A nanobody against a RidA family protein, mutation by mutation

A glutamine on one of the target's helices lay right against the starting nanobody's third binding loop, CDR3, offering it both hydrogen bonds and a surface to rest on. The target was a RidA family protein from Enterobacteriaceae. All structures here were computed, and every change in binding is a model's estimate of the interface rather than a measurement.

Target sequence: MTREVLPAPLPDPAQPFSWITRGAGLLFTGHGPVRADGTLETGSSEKQIALTLSNLRDTLQAAGSNCDRVLQMTVWLCRVEDVPLLDRLYRQFFSAPWPNRATVIVERLVADGMNIEIAATALAGEQ

Starting nanobody: EVQLVESGGGLVQAGGSLRLSCAASGFTVSIGNMTWYRQAPGKEREWVAAIFFNGRTYYADSVKGRFTISRDNSKNTVYLQMNSLKPEDTAVYYCNVFAEDPDGLYANYWGQGTQVTVSS

Predicted complex (target, then binder):
Amino acid sequence: MTREVLPAPLPDPAQPFSWITRGAGLLFTGHGPVRADGTLETGSSEKQIALTLSNLRDTLQAAGSNCDRVLQMTVWLCRVEDVPLLDRLYRQFFSAPWPNRATVIVERLVADGMNIEIAATALAGEQ
Amino acid sequence: EVQLVESGGGLVQAGGSLRLSCAASGFTVSIGNMTWYRQAPGKEREWVAAIFFNGRTYYADSVKGRFTISRDNSKNTVYLQMNSLKPEDTAVYYCNVFAEDPDGLYANYWGQGTQVTVSS
């Protein structure tokens, strides 16, 4: 099995990870509320969730895929009150039949002010 | 208020070409990521192509090499040039942008769609 790192429409991370990898016909990708210039959005949960979902979609599209090919995801939130907001915005990127999803509330994510992170597995493009 | 209006659809024989347009108002196409989707009868909506704010373009594998997305910032319009059309390309084509409105709320904006029919 060979891990392939794919380009993403964001600056490379400063930490040792890739935005998206491909293997075995699958895409593996993880996202937070990172702006196009690589800085972190720490404003309202609306902005953070919208940006994180947009980064997921944009990165999948850059890899020849899309949100409708997501099989599974995990969403980490710092605030339980953000769950209804997540679901309202989420419905703008996903529809039935829904991908598998786990939603978890955590005390903190890796950066101050960061309220959301998403990891997803998707089918790669048609090949 | 963001509005998107698609045009340019029609009936064409297999192997032919069409150029779709998506005229935007209330939104500047050069600052967002503009996307084409399509939906055939009885099927799920399918992503086709995207042009990002920085001018980069991306395509679904099923259309790569045959379709070209572009934009004209002076006309605030995005285009989809469709060449070597196949009957499988028959669908209603929609343009889309996910954008923040003036109240800070995020939503997907869709046009009404334009029908493309490719006869064999």
């Amino acid at each position: 099995m060979t891990r392939e790192v794919l380009p993403a429409p964001l600056p490379d991370p400063a930490q040792p990870f890739s935005w998206i990898t491909r293997g075995a016909g699958l895409l593996f990708t993880g996202h937070g509320p990172v702006r196009a210039d690589g800085t972190l959005e720490t404003g309202s949960s609306e902005k953070q969730i919208a940006l994180t979902l947009s980064n997921l979609r944009d990165t999948l599209q850059a890899a020849g895929s899309n949100c409708d090919r997501v099989l599974q995801m995990t969403v980490w939130l710092c605030r339980v009150e953000d769950v209804p907001l997540l679901d309202r915005l989420y419905r703008q990127f996903f529809s039935a039949p829904w991908p598998n999803r786990a939603t978890v509330i955590v005390e903190r994510l890796v950066a101050d002010g960061m309220n959301i992170e998403i990891a997803a597995t998707a089918l790669a493009g048609e090949q | 208020e963001v509005q998107l209006v698609e045009s340019g659809g029609g009936l064409v024989q297999a192997g032919g070409s069409l150029r779709l347009s998506c005229a935007a108002s209330g939104f500047t196409v050069s600052i967002g990521n503009m996307t084409w989707y399509r939906q055939a009868p009885g099927k799920e909506r399918e992503w086709v192509a995207a042009i990002f704010f920085n001018g980069r373009t991306y395509y679904a594998d099923s259309v790569k090499g045959r379709f070209t997305i572009s934009r004209d910032n002076s006309k605030n319009t995005v285009y989809l040039q469709m060449n070597s059309l196949k009957p499988e390309d028959t669908a209603v084509y929609y343009c889309n942008v996910f954008a923040e409105d003036p109240d800070g709320l995020y939503a997907n904006y869709w046009g009404q769609g334009t029908q493309v029919t490719v006869s064999s």

Residues are numbered sequentially along each chain, not by an antibody scheme. The glutamine was the target's Gln92, and the binder's Phe98, Tyr106 and Asn108 gathered around it. CDR1, CDR2 and part of the framework covered a neighboring stretch around the target's Asp58 and Gln61. Each candidate was made from the running best and compared with it.

The first candidate put tyrosine in place of Gly104 in CDR3, and was predicted to bind far more weakly. The glycine had only grazed the target's Glu46, and the mutant could not be placed with confidence. Glycine allows backbone turns that other residues resist, so the loop may have depended on that freedom.

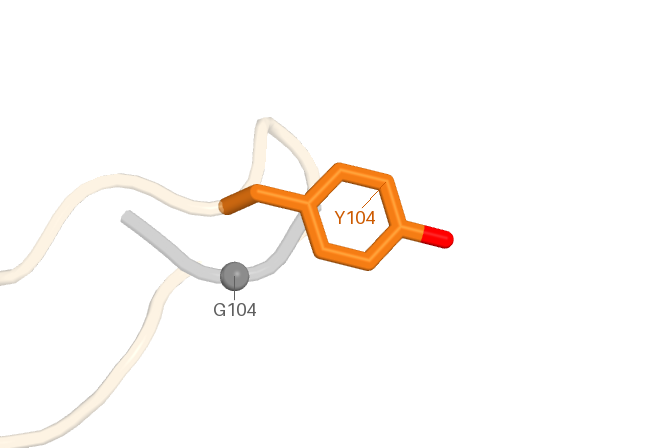
Tyrosine in place of Gly104, with no target residue near enough to draw; close-ups show old side chains in gray, new ones in orange and target residues in blue. The close-ups each come from a single predicted structure, whose polar contacts are dashed; a bond that most other predictions lack is treated as absent in the text.

With leucine in place of Phe98, also in CDR3, predicted binding was sharply reduced. The ring had rested on the target's Ala50, Gln92 and Phe93, whereas the leucine variant had no reliable pose. Leucine is hydrophobic too, but probably lacked the reach and flat face to cover that patch.

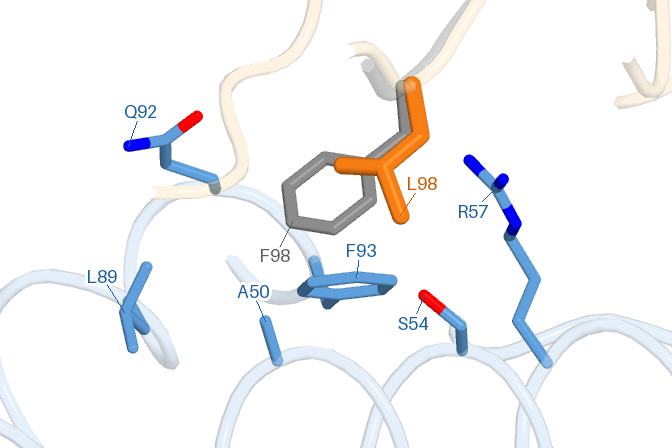
Leucine in place of Phe98, laid onto the earlier pose, with target Ala50, Gln92 and Phe93.

Proline in place of Ala107 gave a candidate predicted to bind much more weakly, with no dependable pose. This CDR3 alanine had just brushed the target's Gln92, but both its neighbors hydrogen-bonded to that residue through their backbones. Proline's rigid ring may have distorted this stretch.

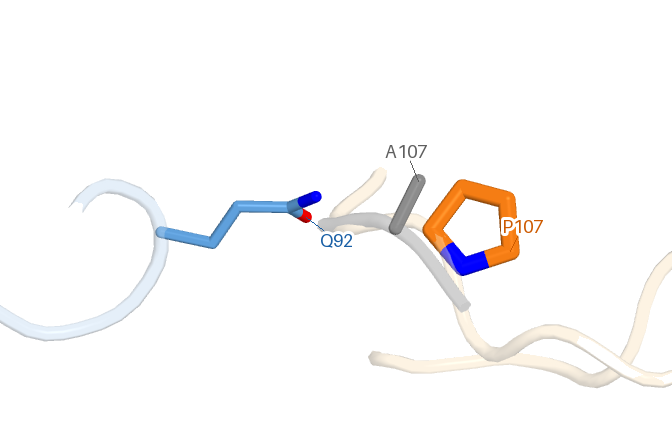
Proline in place of Ala107, laid onto the earlier pose, beside target Gln92.

Next came lysine in place of Thr35 in CDR1, and predicted binding was reduced. Threonine had scarcely reached the target's Gln61. Lysine hydrogen-bonded to it and formed a salt bridge with the target's Asp58, but also brought its positive charge close to the target's Arg57. The pose shifted, and although new contacts appeared, the binder's Trp47 left the target's Gly64 and Asn66, and its Tyr106 lost a backbone hydrogen bond to Glu46. The repulsion and displacement apparently outweighed the gains.

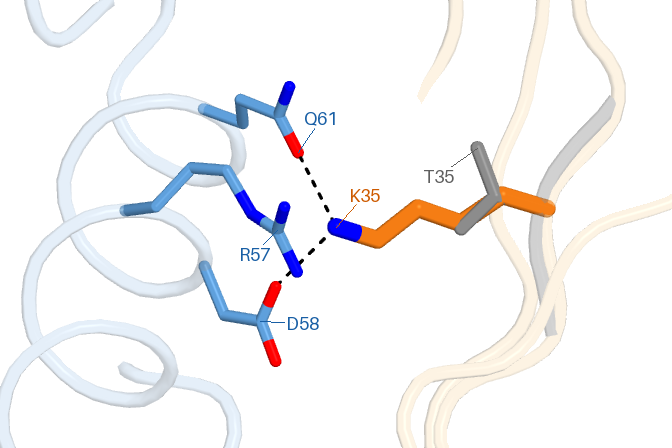
Lysine in place of Thr35, with the old binder laid onto the new pose, near target Arg57, Asp58 and Gln61.

Methionine in place of Asn108 in CDR3 was predicted to bind more tightly, and became the running best. It gave up asparagine's hydrogen bond to the backbone of the target's Gln92 but kept the one made by its own backbone, and it settled against the target's Arg57, Gln92 and Phe93. The binder's Tyr37 also gained a hydrogen bond to Arg57. A long, flexible, nonpolar side chain seemed to suit this partly aromatic surface.

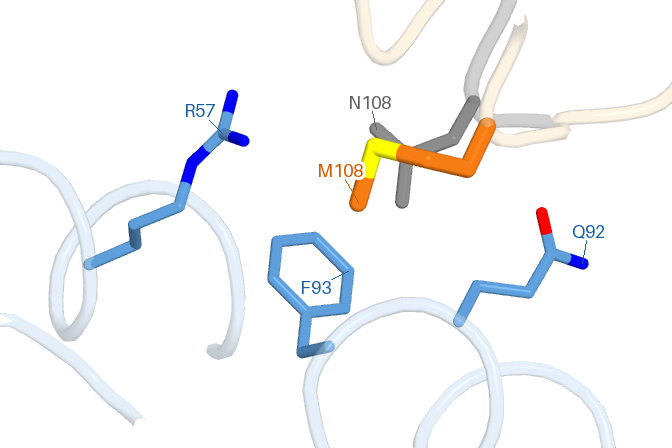
Methionine in place of Asn108, with target Arg57, Gln92 and Phe93.

One candidate combined valine in place of Phe52 in CDR2 with proline in place of Leu105 in CDR3. Predicted binding was greatly reduced, and no trustworthy pose emerged. The phenylalanine had lain against the target's Pro9 and Asp58, while the leucine had only skimmed Glu46. Lost packing, a constrained loop or both could have been responsible.

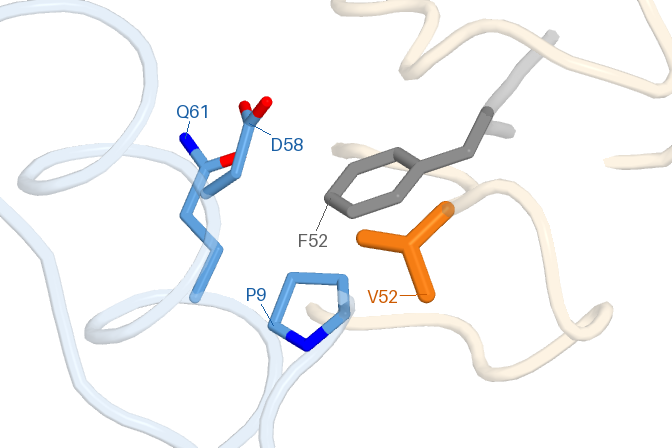
Valine in place of Phe52, with target Pro9, Asp58 and Gln61.

Threonine in place of Leu105, together with valine in place of Ala107, was predicted to bind far more tightly, and both were carried forward. Before and after, these positions made only glancing contact with the target's Glu46 and Gln92, respectively. Between them, the binder's Tyr106 gained a backbone hydrogen bond to Gln92 that the running best had lacked. Threonine and valine branch near the backbone and favor extended conformations, so they may have steadied the loop, though neither could be credited separately.

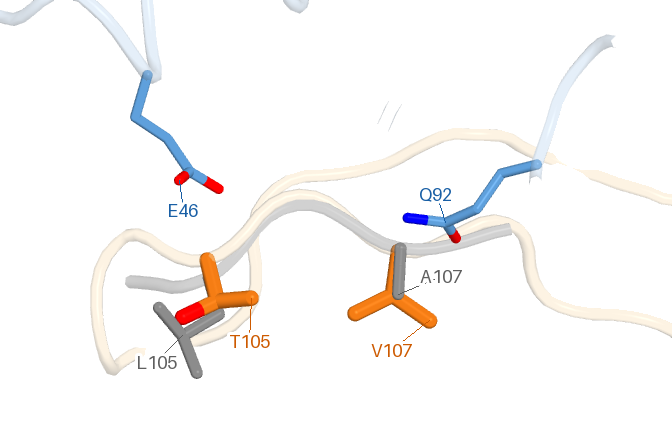
Threonine in place of Leu105 and valine in place of Ala107, with target Glu46 and Gln92.

Predicted binding was reduced by serine in place of Tyr106. Serine kept the backbone hydrogen bonds to the target's Glu46 and Gln92, but lost the ring's packing against Glu46, Lys47 and Ala50. Gains elsewhere, including a salt bridge from the binder's Glu100 to the target's Lys47, did not compensate. The ring itself therefore appeared to contribute.

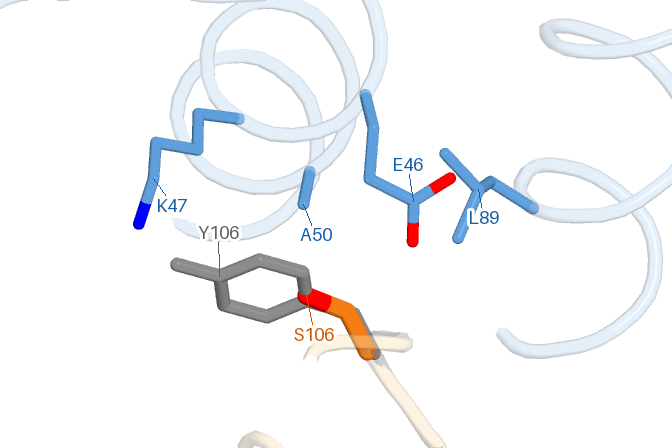
Serine in place of Tyr106, with target Glu46, Lys47, Ala50 and Leu89.

A candidate with isoleucine in place of Thr35 and aspartate in place of Tyr106 was predicted to bind much more weakly, and its placement was uncertain. The threonine had lightly touched the target's Arg57 and Gln61. Aspartate removed the tyrosine ring and would have put a negative charge near the target's Glu46, a plausible cause, but the bulkier isoleucine could also have played a part.

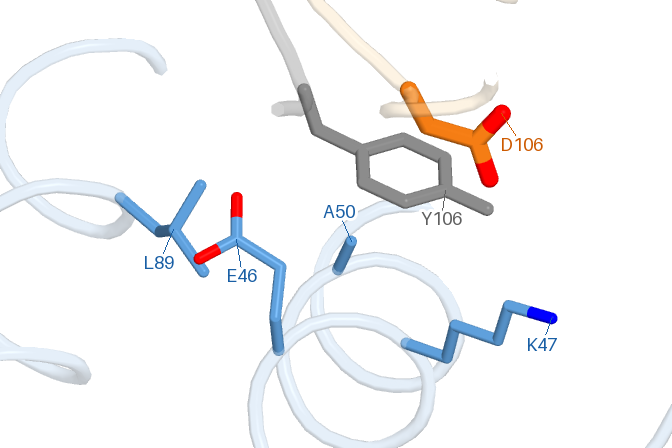
Aspartate in place of Tyr106, laid onto the earlier pose, with target Glu46, Lys47, Ala50 and Leu89.

When serine was put in place of Met108, predicted binding was steeply reduced and the model found no convincing pose. Serine was presumably too short and polar to replace methionine's contact with the target's Arg57, Gln92 and Phe93.

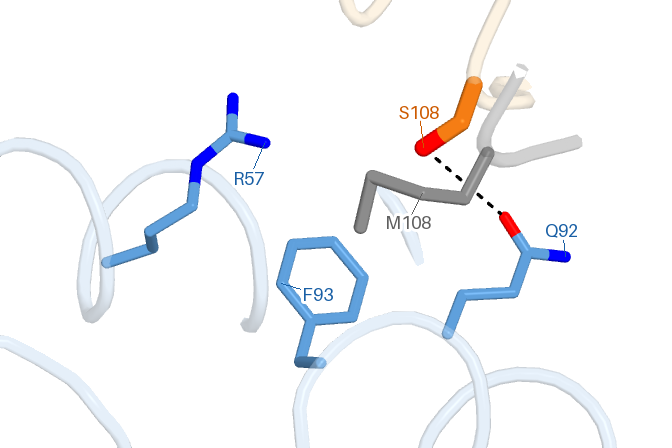
Serine in place of Met108, with target Arg57, Gln92 and Phe93.

Lysine in place of Tyr59 in CDR2 left predicted binding essentially unchanged, and was not kept. Both side chains only grazed the target's Gly64, suggesting that this position lay at the margin of the interface.

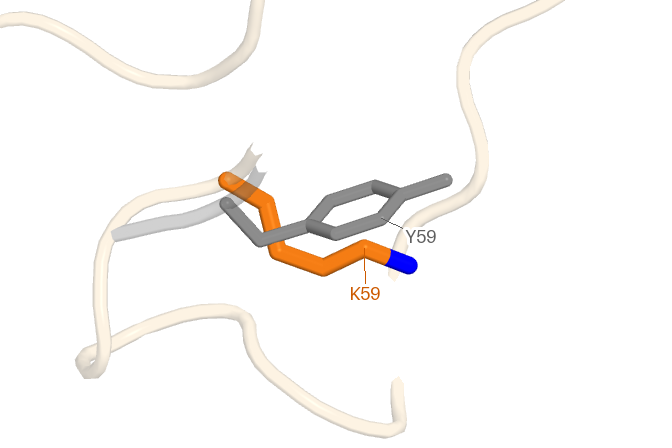
Lysine in place of Tyr59, with no target residue near enough to draw.

With asparagine in place of Phe98, the nanobody was predicted to bind far more weakly and could not be positioned reliably. In the running best, the ring had covered the target's Ala50 and Phe93. A small polar amide was probably a poor match for those nonpolar side chains.

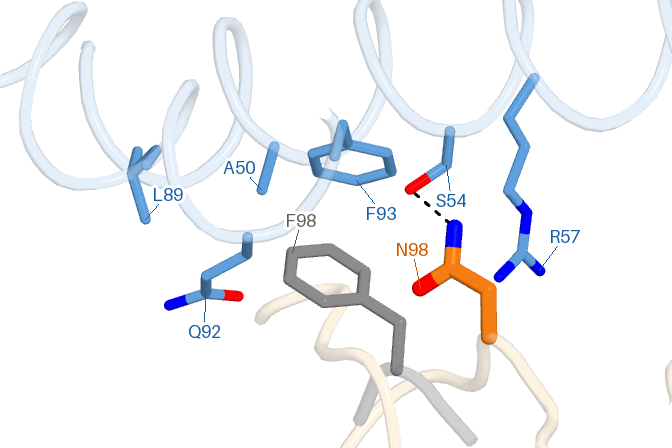
Asparagine in place of Phe98, with target Ala50, Leu89, Phe93 and neighbors.

Isoleucine in place of Phe53 in CDR2 was paired with leucine in place of Phe98. Predicted binding was heavily reduced, with no credible pose. Phe53 had only brushed the target's Ala36, while Phe98 had pressed against Ala50 and Phe93. The leucine's earlier result made it the likelier cause, but the isoleucine was never tested alone.

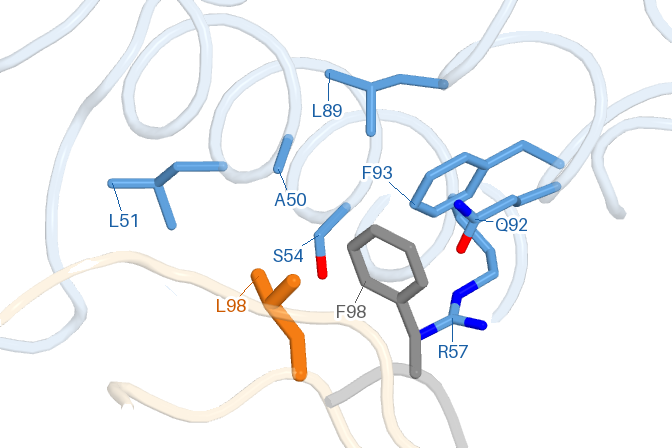
Leucine in place of Phe98, with target Ala50, Leu89, Phe93 and neighbors.

Serine in place of Thr35 improved predicted binding and joined the running best. It just touched the target's Gln61 and no longer reached Arg57. That arginine also lost its hydrogen bonds to the binder's Tyr37 and Asn96, and its packing with Met108. These losses did not explain the improvement, although a preference for a small side chain would fit every variant tried at this position.

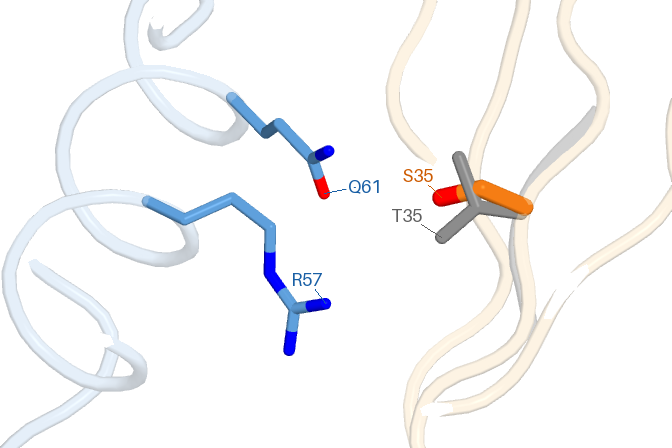
Serine in place of Thr35, with target Arg57 and Gln61.

Serine in place of Met108, tried on this new background, was predicted to bind much more weakly, and its pose was unresolved. Methionine had by now been packing only on the target's Gln92 and Phe93, which suggested that its value did not depend on Arg57.

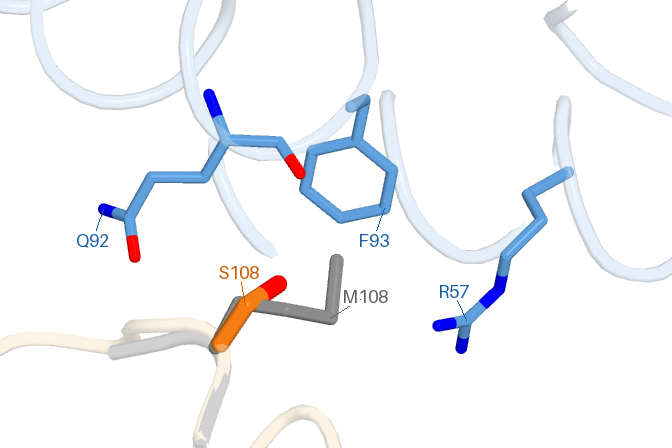
Serine in place of Met108, laid onto the earlier pose, with target Arg57, Gln92 and Phe93.

Histidine in place of Ser35 came with arginine in place of Tyr58 in CDR2, and predicted binding was greatly reduced. The serine had hardly touched the target's Gln61, while the tyrosine had lain across Gln61 and Ala62. With no confident structure for the mutant, crowding by histidine could not be separated from loss of the tyrosine ring.

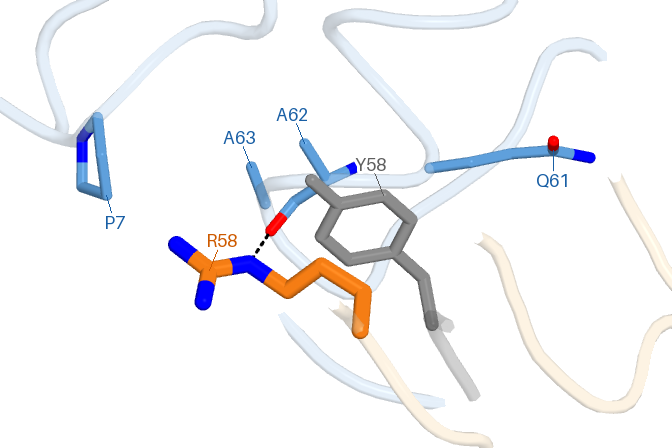
Arginine in place of Tyr58, with target Pro7, Gln61, Ala62 and Ala63.

Leucine in place of Phe98, applied to the current running best, was predicted to bind far more weakly. This time there was a pose to inspect. Phenylalanine had contacted the target's Ala50, Leu89 and Phe93; leucine kept only Phe93 and leaned toward Ser54 and Arg57. Despite some new contacts elsewhere, the binder's Tyr106 lost its hold on the target's Glu46 and Lys47. The Phe98 ring thus seemed both to fill the nonpolar patch and to help seat the rest of the loop.

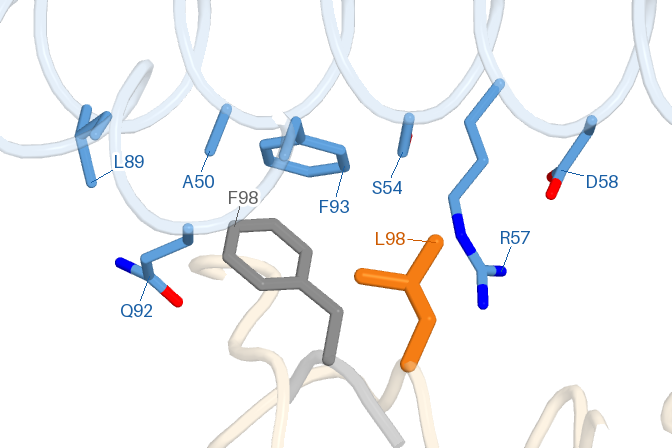
Leucine in place of Phe98, with target Ala50, Ser54, Arg57, Leu89, Phe93 and neighbors.

The overall best carried serine in place of Thr35, threonine in place of Leu105, valine in place of Ala107 and methionine in place of Asn108. It was predicted to bind far more tightly than the starting nanobody, with a confidently modelled interface.

Final nanobody: EVQLVESGGGLVQAGGSLRLSCAASGFTVSIGNMSWYRQAPGKEREWVAAIFFNGRTYYADSVKGRFTISRDNSKNTVYLQMNSLKPEDTAVYYCNVFAEDPDGTYVMYWGQGTQVTVSS

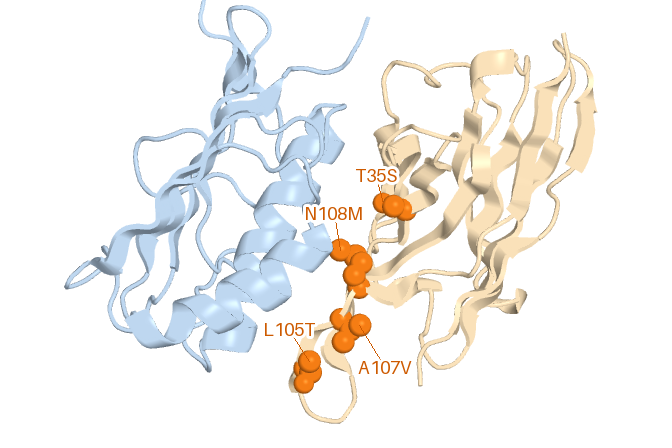
The final complex, with the target in pale blue, the binder in pale orange and the side chains that differ from the start as orange spheres.

Against this target, the predictions favored a CDR3 that covered the helical surface around Gln92 with large side chains. The binder's Phe98 needed its aromatic ring for the target's Ala50, Leu89 and Phe93. Tyr106 supplied another ring along the target's Glu46, Lys47 and Ala50, and Met108 a long nonpolar chain over Gln92 and Phe93, with both also hydrogen-bonding through their backbones. Threonine at binder position 105 and valine at 107 were favored as a pair, and position 35 did best with a small serine.

The rest of the modelled interface included the binder's Asn33 and Phe52 on the target's Asp58, and its Trp47 and Tyr58 on the target's Gln61, though none was mutated alone. The predictions argued against smaller side chains at binder positions 98, 106 and 108, tyrosine in place of Gly104, proline at 107, and a long positive side chain at 35 beside the target's Arg57.